Editing a minibinder against a Tc1-like transposase domain

The target is a Tc1-like transposase DDE domain-containing protein from Oopsacas minuta, and the sequence used may be just one domain of it.

Target sequence: MEWCKRMRGQNWSKVFFTDECSIWINSGKIHVWTKKGQPINLPTFKHPSKLHIWGGISVMGKTNLKVFTENFNQERYKTVLNECLIQEANALYGNQWVLQEDNSPIHTGNAAKAWKQEFVPHQIDWPSNSPDLNPIENLWAVLKKRFTSSNELKEAILEIWNTFDPEFLKPFCLSMDKRIRLCIKGGGKKINY

Starting binder, 63 residues: MKELEKELEKMNLKELYKALYKYSNKADENIDDDEKHKQAQAYLMVTASKIVERKLEERRAAQ

The predicted pose of the binder on its target:
């Protein structure tokens, strides 16, 4: 709530909104057993396969997307920022862009923090447990609609990501004033955006 | 919603982008009306999904 009041009138046009997303790959196969002593398998998720992605969006463009199966840690996060964000953001905005990230310990750890102080021009604080304020969640929703097999999922994810041009991204990125007003109206509760 | 999807199916990509901005603006205009805001936001997301679908179809047709 205090964060939303402080951010009234903030310029969002050079912010990279970033996030991690996990996509659960369901085999999707229904295993139906015959009735002669064989069980009927209803649709279930066996040990669901899981892909992790990291990406970022801004008014003028997006990061490269990192797709991986390992859990994140500070060193991997630093590597992802270096590989996927820095060159793209500098090319779009020079030294004027602002990094948005959540407060995960991976993001706030000392190694990642020191590296960001050197290479990230500006950062914005984000409220805890507030993915509903992050416009990239809408892009994740569009992307997640197309679940397929694990063999095809990485390629499908990258193909969808490559459809997001600046004209498409702009209304989501500039929706921040609306998200902030909804947050204040709801007393800091989760907004429907 | 099915009626919206039928209308969107008839649109080319330029018209779909105009619809995307139209529904984004309607969400702004109705921020104080929960039902109208929710409807505008739903229409925005359906339009966004259609844009992605159309771009993927065009990319595959060009191959």
């Amino acid at each position: 709530m205090e964060w939303c009041k402080r951010m009234r009138g903030q310029n969002w046009s050079k912010v990279f909104f970033t996030d991690e997303c996990s996509i659960w790959i369901n085999s999707g196969k229904i295993h139906v057993w015959t009735k002669k002593g064989q069980p009927i398998n209803l649709p279930t998720f066996k040990h669901p396969s899981k892909l992790h992605i990291w990406g970022g969006i801004s008014v003028m463009g997006k990061t490269n997307l990192k797709v991986f199966t390992e859990n994140f840690n500070q060193e991997r996060y630093k590597t992802v920022l270096n590989e996927c964000l820095i060159q793209e953001a500098n090319a779009l905005y020079g030294n004027q862009w602002v990094l948005q990230e959540d407060n995960s310990p991976i993001h706030t750890g000392n190694a990642a923090k020191a590296w960001k102080q050197e290479f990230v021009p500006h950062q914005i604080d984000w409220p805890s447990n507030s993915p509903d304020l992050n416009p990239i969640e809408n892009l994740w929703a569009v992307l997640k609609k197309r679940f397929t097999s694990s063999n095809e999922l990485k390629e499908a994810i990258l193909e969808i990501w490559n459809t997001f041009d600046p004209e498409f991204l702009k209304p989501f990125c500039l929706s921040m004033d609306k998200r902030i007003r909804l947050c204040i109206k709801g007393g800091g509760k989760k907004i429907n955006y | 919603m099915k009626e919206l999807e039928k209308e969107l199916e008839k649109m080319n990509l330029k018209e779909l982008y105009k619809a995307l901005y139209k529904y984004s603006n309607k969400a702004d205009e109705n921020i104080d009306d929960d039902e109208k805001h929710k409807q505008a936001q739903a229409y925005l997301m359906v339009t966004a999904s259609k844009i992605v679908e159309r771009k993927l179809e065009e990319r595959r047709a060009a191959q």

The site is mostly helical. Target residues V142, I160, F168, P171 and F172 form a nonpolar stretch, with E159 and D165 toward one end and K178, R181 and K185 toward the other. The binder meets it with its second and third helices and the loop between them. All structures and binding changes here are computed, and none is measured.

The binder bearing H37->Y is predicted to stick to the target better than the starting design. In the third helix, histidine rests against target Y193, whereas tyrosine lies against K178, L182 and N192 and hydrogen bonds to the N192 backbone. That reach seems to outweigh a few losses elsewhere, including binder S24's hydrogen bond to target K178. This variant becomes the running best.

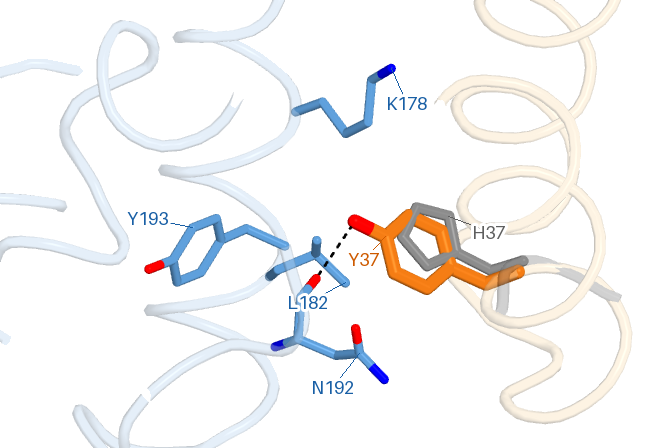
H37->Y with target K178, L182, N192 and Y193, showing the old side chain in gray, the new one in orange and target residues in blue. These views use one predicted model apiece and draw its polar contacts as dashes; some don't hold up in repeat predictions, and the text doesn't count them.

The way I see it, S49->T is a predicted gain for binding. Both side chains only graze target V142 and K145 from the third helix, so the contacts don't explain the result. The edit carries forward.

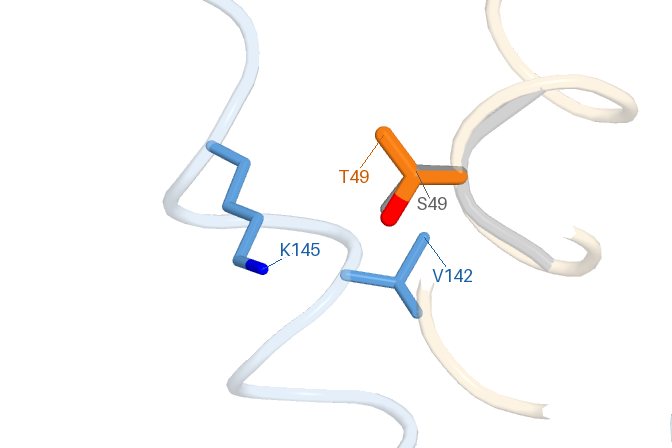
S49->T with target V142 and K145.

If Y17->W and D34->R are introduced, binding is expected to weaken sharply. Tryptophan in the second helix still covers target D165, E167 and F168 but lacks tyrosine's hydrogen bond to D165. Arginine at 34 gives up aspartate's salt bridge to target K185 and finds no lasting partner. Either loss could matter, and both edits are dropped.

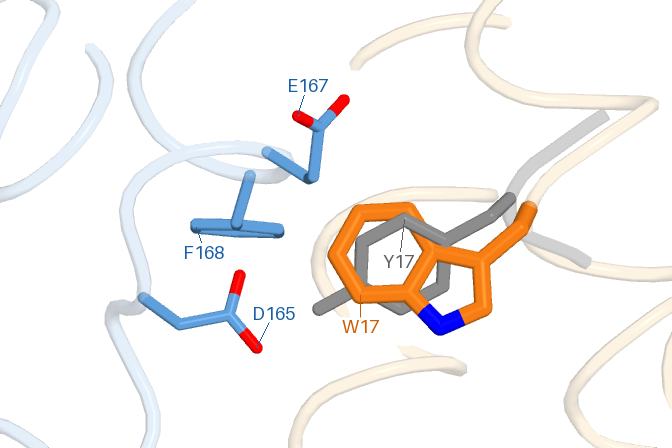
Y17->W with target D165, E167 and F168.

The binder bearing I31->V and I51->V is modelled as sticking about as well as the running best. In the loop, V31 still touches target K178, R181 and L182 and keeps the backbone hydrogen bond to K185, while V51 in the third helix still meets F168. The shorter side chains appear sufficient, but neither is adopted here.

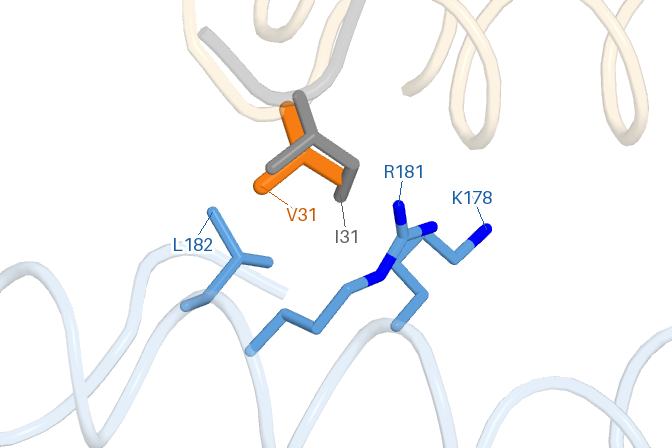
I31->V with target K178, R181 and L182.

I read I31->V with L44->F as a computed gain for binding. V31 again keeps its contacts. In the third helix, leucine touches target F172, while phenylalanine spans both P171 and F172, though binder M45 loses touch with F172. A broad ring suits this nonpolar surface and is the likelier cause, but it is never tested alone. Both edits join the running best.

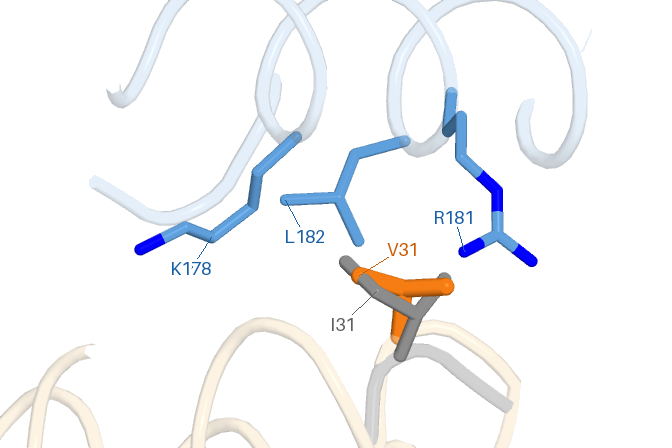
I31->V with target K178, R181 and L182.

If L20->V and A48->I go in, predicted binding falls steeply. Leucine in the second helix covers target F168 and P171, but valine only brushes P171. Isoleucine at 48 meets the same F168 and F172 as alanine, with more bulk to fit. Binder Y17 and Y21 also lose their hydrogen bonds, suggesting that the pair disturbs how the second helix sits. Neither stays.

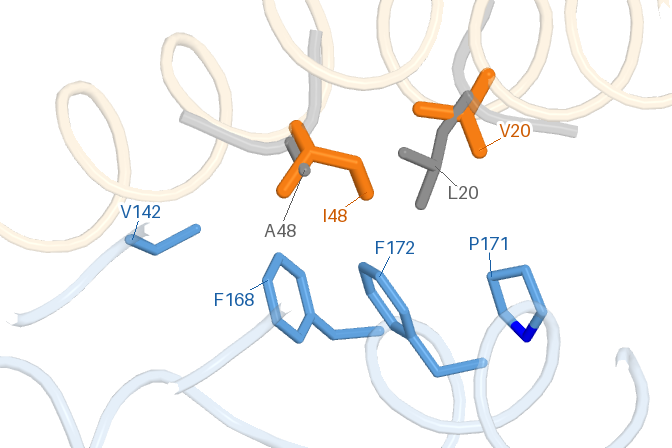
A48->I and L20->V with target V142, F168, P171 and F172.

The binder bearing Y17->M is predicted to stick less well than the running best. Methionine retains contact with target E167 and F168 but has no hydroxyl to offer D165. This single edit suggests that the hydrogen bond matters, perhaps along with the ring that positions it. Tyrosine stays.

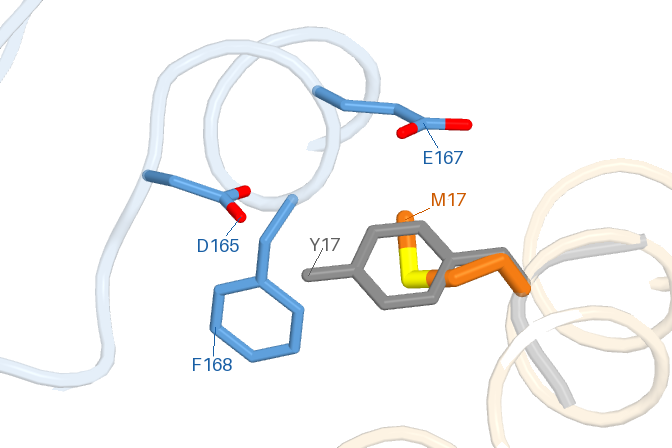
Y17->M with target D165, E167 and F168.

As I see it, V52->D is a large predicted loss for binding. Valine in the third helix nestles against target V142 and F168, whereas the aspartate variant cannot be placed reliably on the target. Burying a charge among nonpolar groups is costly, which is the probable reason. The edit is discarded.

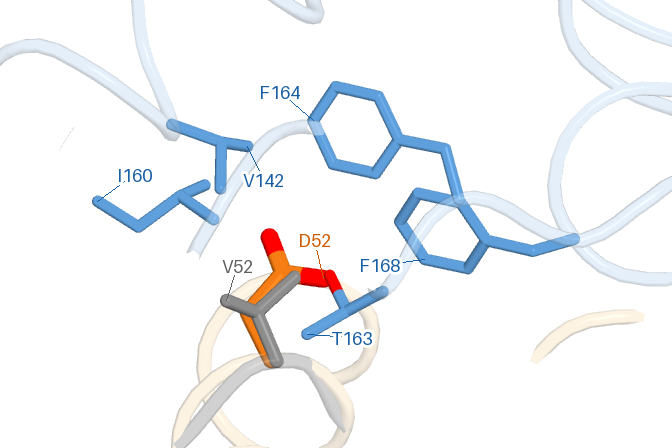
V52->D, with the variant overlaid on the earlier design's pose, beside target V142, I160, T163, F164 and F168.

If Y37->I and L56->R are introduced, binding is expected to stay about the same. Isoleucine merely skims target L182 and loses the hydrogen bond to N192. Late in the third helix, arginine trades leucine's contacts with target R146 and T163 for I160, and forms a salt bridge with E159. A loss and a gain may be cancelling, though this variant cannot separate them. The running best stands.

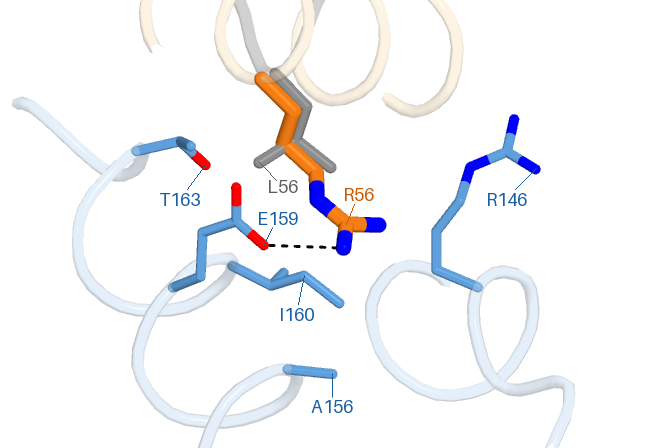
L56->R with target R146, A156, E159, I160 and T163.

The binder bearing L56->F holds the target less well than the running best in the prediction. The ring touches target E159 and I160 but leaves R146 and T163. Arginine makes a similar shift, so the trouble may be a rigid ring with no salt bridge to compensate. The edit is set aside.

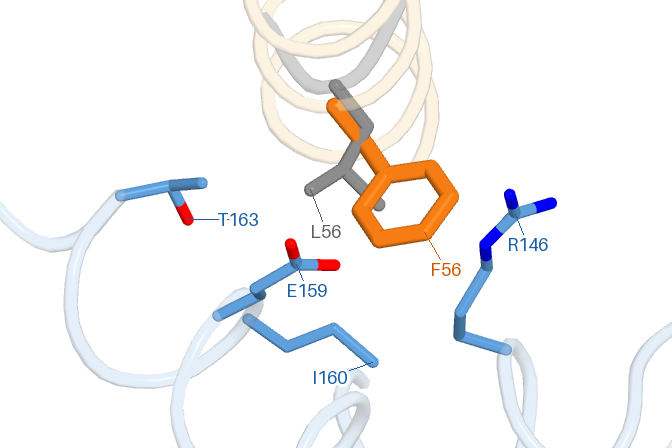
L56->F with target R146, E159, I160 and T163.

To my eye, Y21->K with Y37->N is a large computed loss for binding. Y21, in the second helix, lies against target E167 and P171 and hydrogen bonds to the E167 backbone, while lysine makes no stable contact despite the nearby acid. Asparagine at 37 only grazes target L182 and loses the bond to N192. The cost cannot be divided between the edits, and both are dropped.

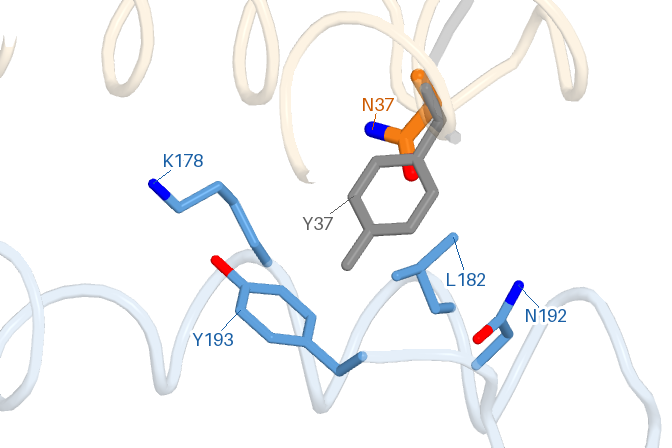
Y37->N with target K178, L182, N192 and Y193.

If Y17->I and Y37->M go in, modelled binding weakens. Isoleucine keeps only target E167, losing F168 and the hydrogen bond to D165. Methionine reaches target L182 and Y193 but gives up K178 and the bond to N192. Nonpolar contact alone seems a poor substitute for this pair of tyrosines, so both remain.

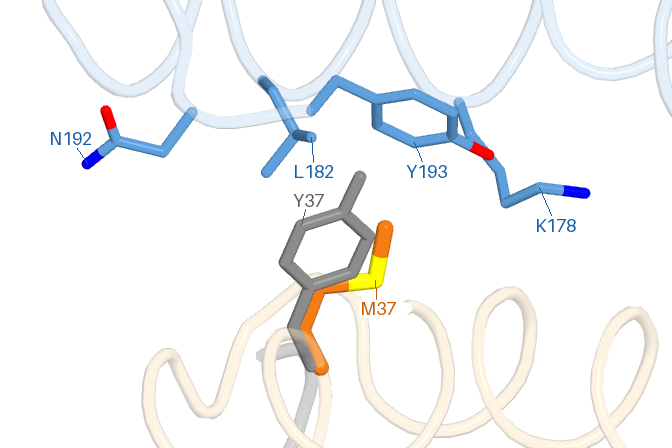
Y37->M with target K178, L182, N192 and Y193.

The binder bearing S24->Y is expected to stick worse than the running best. Serine in the second helix hardly reaches target P171 and K178, whereas tyrosine contacts P171 and S175 and makes hydrogen bonds involving L174 and K178. However, binder L20 comes away from target F168 and P171, and binder D28 loses its salt bridge to K178. The ring probably displaces more useful contacts than it adds, and it is not kept.

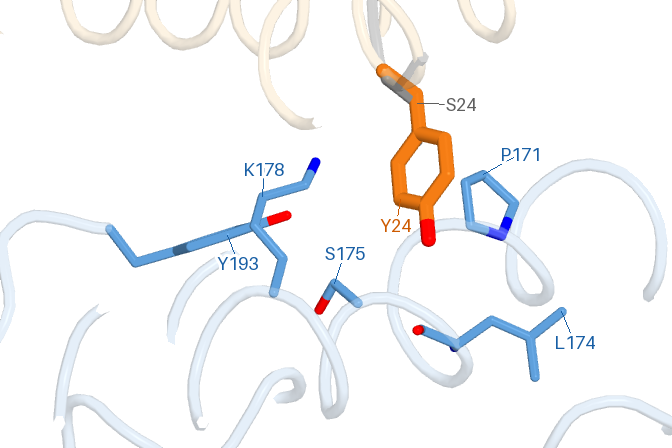
S24->Y with target P171, L174, S175, K178 and Y193.

The way I see it, L56->I is a non-event for predicted binding. Isoleucine keeps target R146 and E159 and exchanges T163 for I160, apparently an even trade between similar side chains. The running best is unchanged.

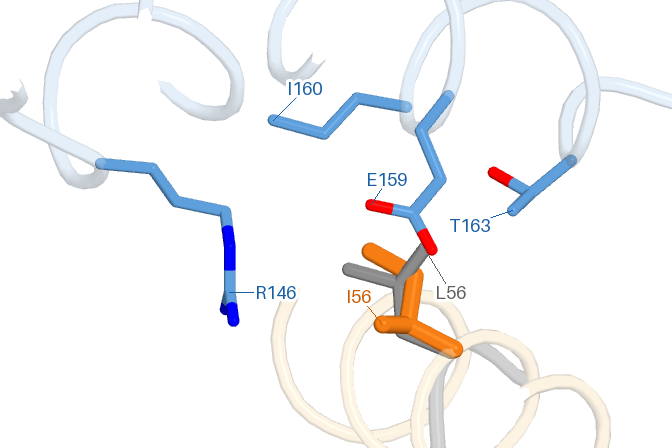
L56->I with target R146, E159, I160 and T163.

If I51->L is introduced, computed binding stays about level. Leucine meets target F168 just as isoleucine and valine do, so the exact branching seems unimportant here. Isoleucine remains.

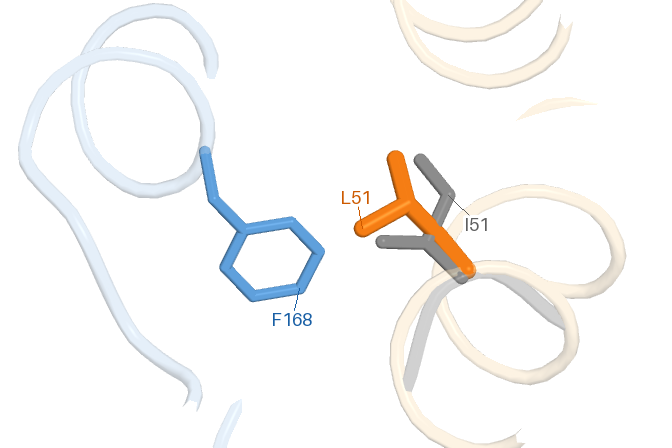
I51->L with target F168.

The binder bearing R60->Q is predicted to hold on less well than the running best. Arginine near the end of the third helix forms a salt bridge with target E159, while neutral glutamine finds no regular partner. The charge pair likely contributes, so arginine stays.

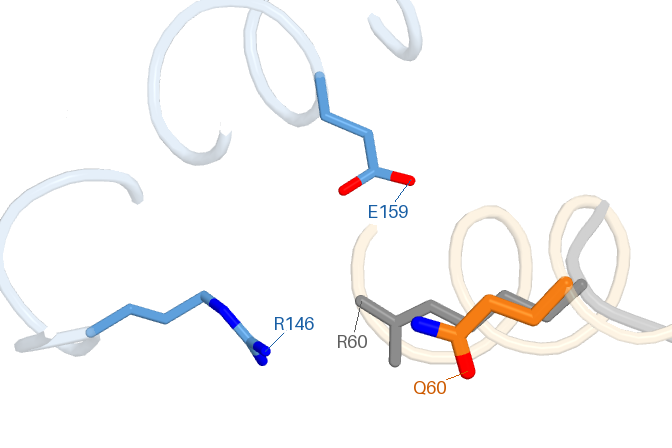
R60->Q with target R146 and E159.

I take E53->Q with L56->I as a predicted gain for binding. In the third helix, glutamate at 53 brushes target R146, and glutamine brushes K145 instead. I56 sits against target E159 and I160, leaving R146 and T163, and binder V52 picks up target F164. Since L56->I alone changes little, the gain seems to need E53->Q, alone or in combination, though its faint contacts don't say why. Both edits are kept.

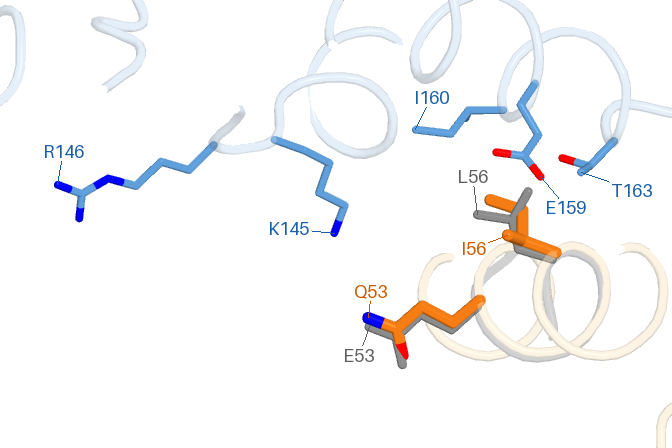
L56->I and E53->Q with target K145, R146, E159, I160 and T163.

That variant is the overall best, carrying I31->V, H37->Y, L44->F, S49->T, E53->Q and L56->I. It is predicted to bind far better than the starting design, with a confidently modelled interface.

Final sequence: MKELEKELEKMNLKELYKALYKYSNKADENVDDDEKYKQAQAYFMVTATKIVQRKIEERRAAQ

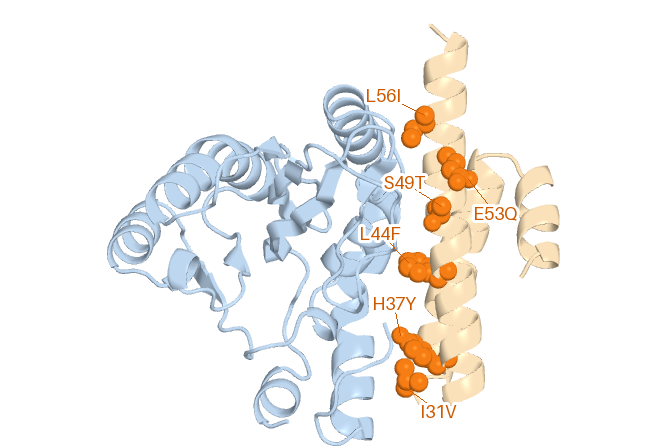
The whole final complex, with the target in pale blue, the binder in pale orange and side chains that differ from the start as orange spheres.

For this target, the predictions favor a nonpolar center with hydrogen bonds and charge pairs around it. Binder L20, F44, A48, I51 and V52 together cover target F168, P171, F172 and V142, with some freedom among aliphatic side chains at 31, 51 and 56. Tyrosines at binder 17, 21 and 37 combine surface contact with hydrogen bonds to target D165 and the backbones of E167 and N192, and the evidence from single edits covers 17 and 37. Binder D28 and D34 complement the target's basic end, while K55 and R60 pair with target D165 and E159. Binder T49 and Q53 are favored without a clear contact explanation.

The predictions argue against a charge like aspartate at binder 52, a bulky ring at 24 or 56, and giving up the tyrosine at 17 or the positive charge at 60. They also disfavor shrinking 20 while enlarging 48. Above all, they favor new contacts that leave the neighboring ones intact.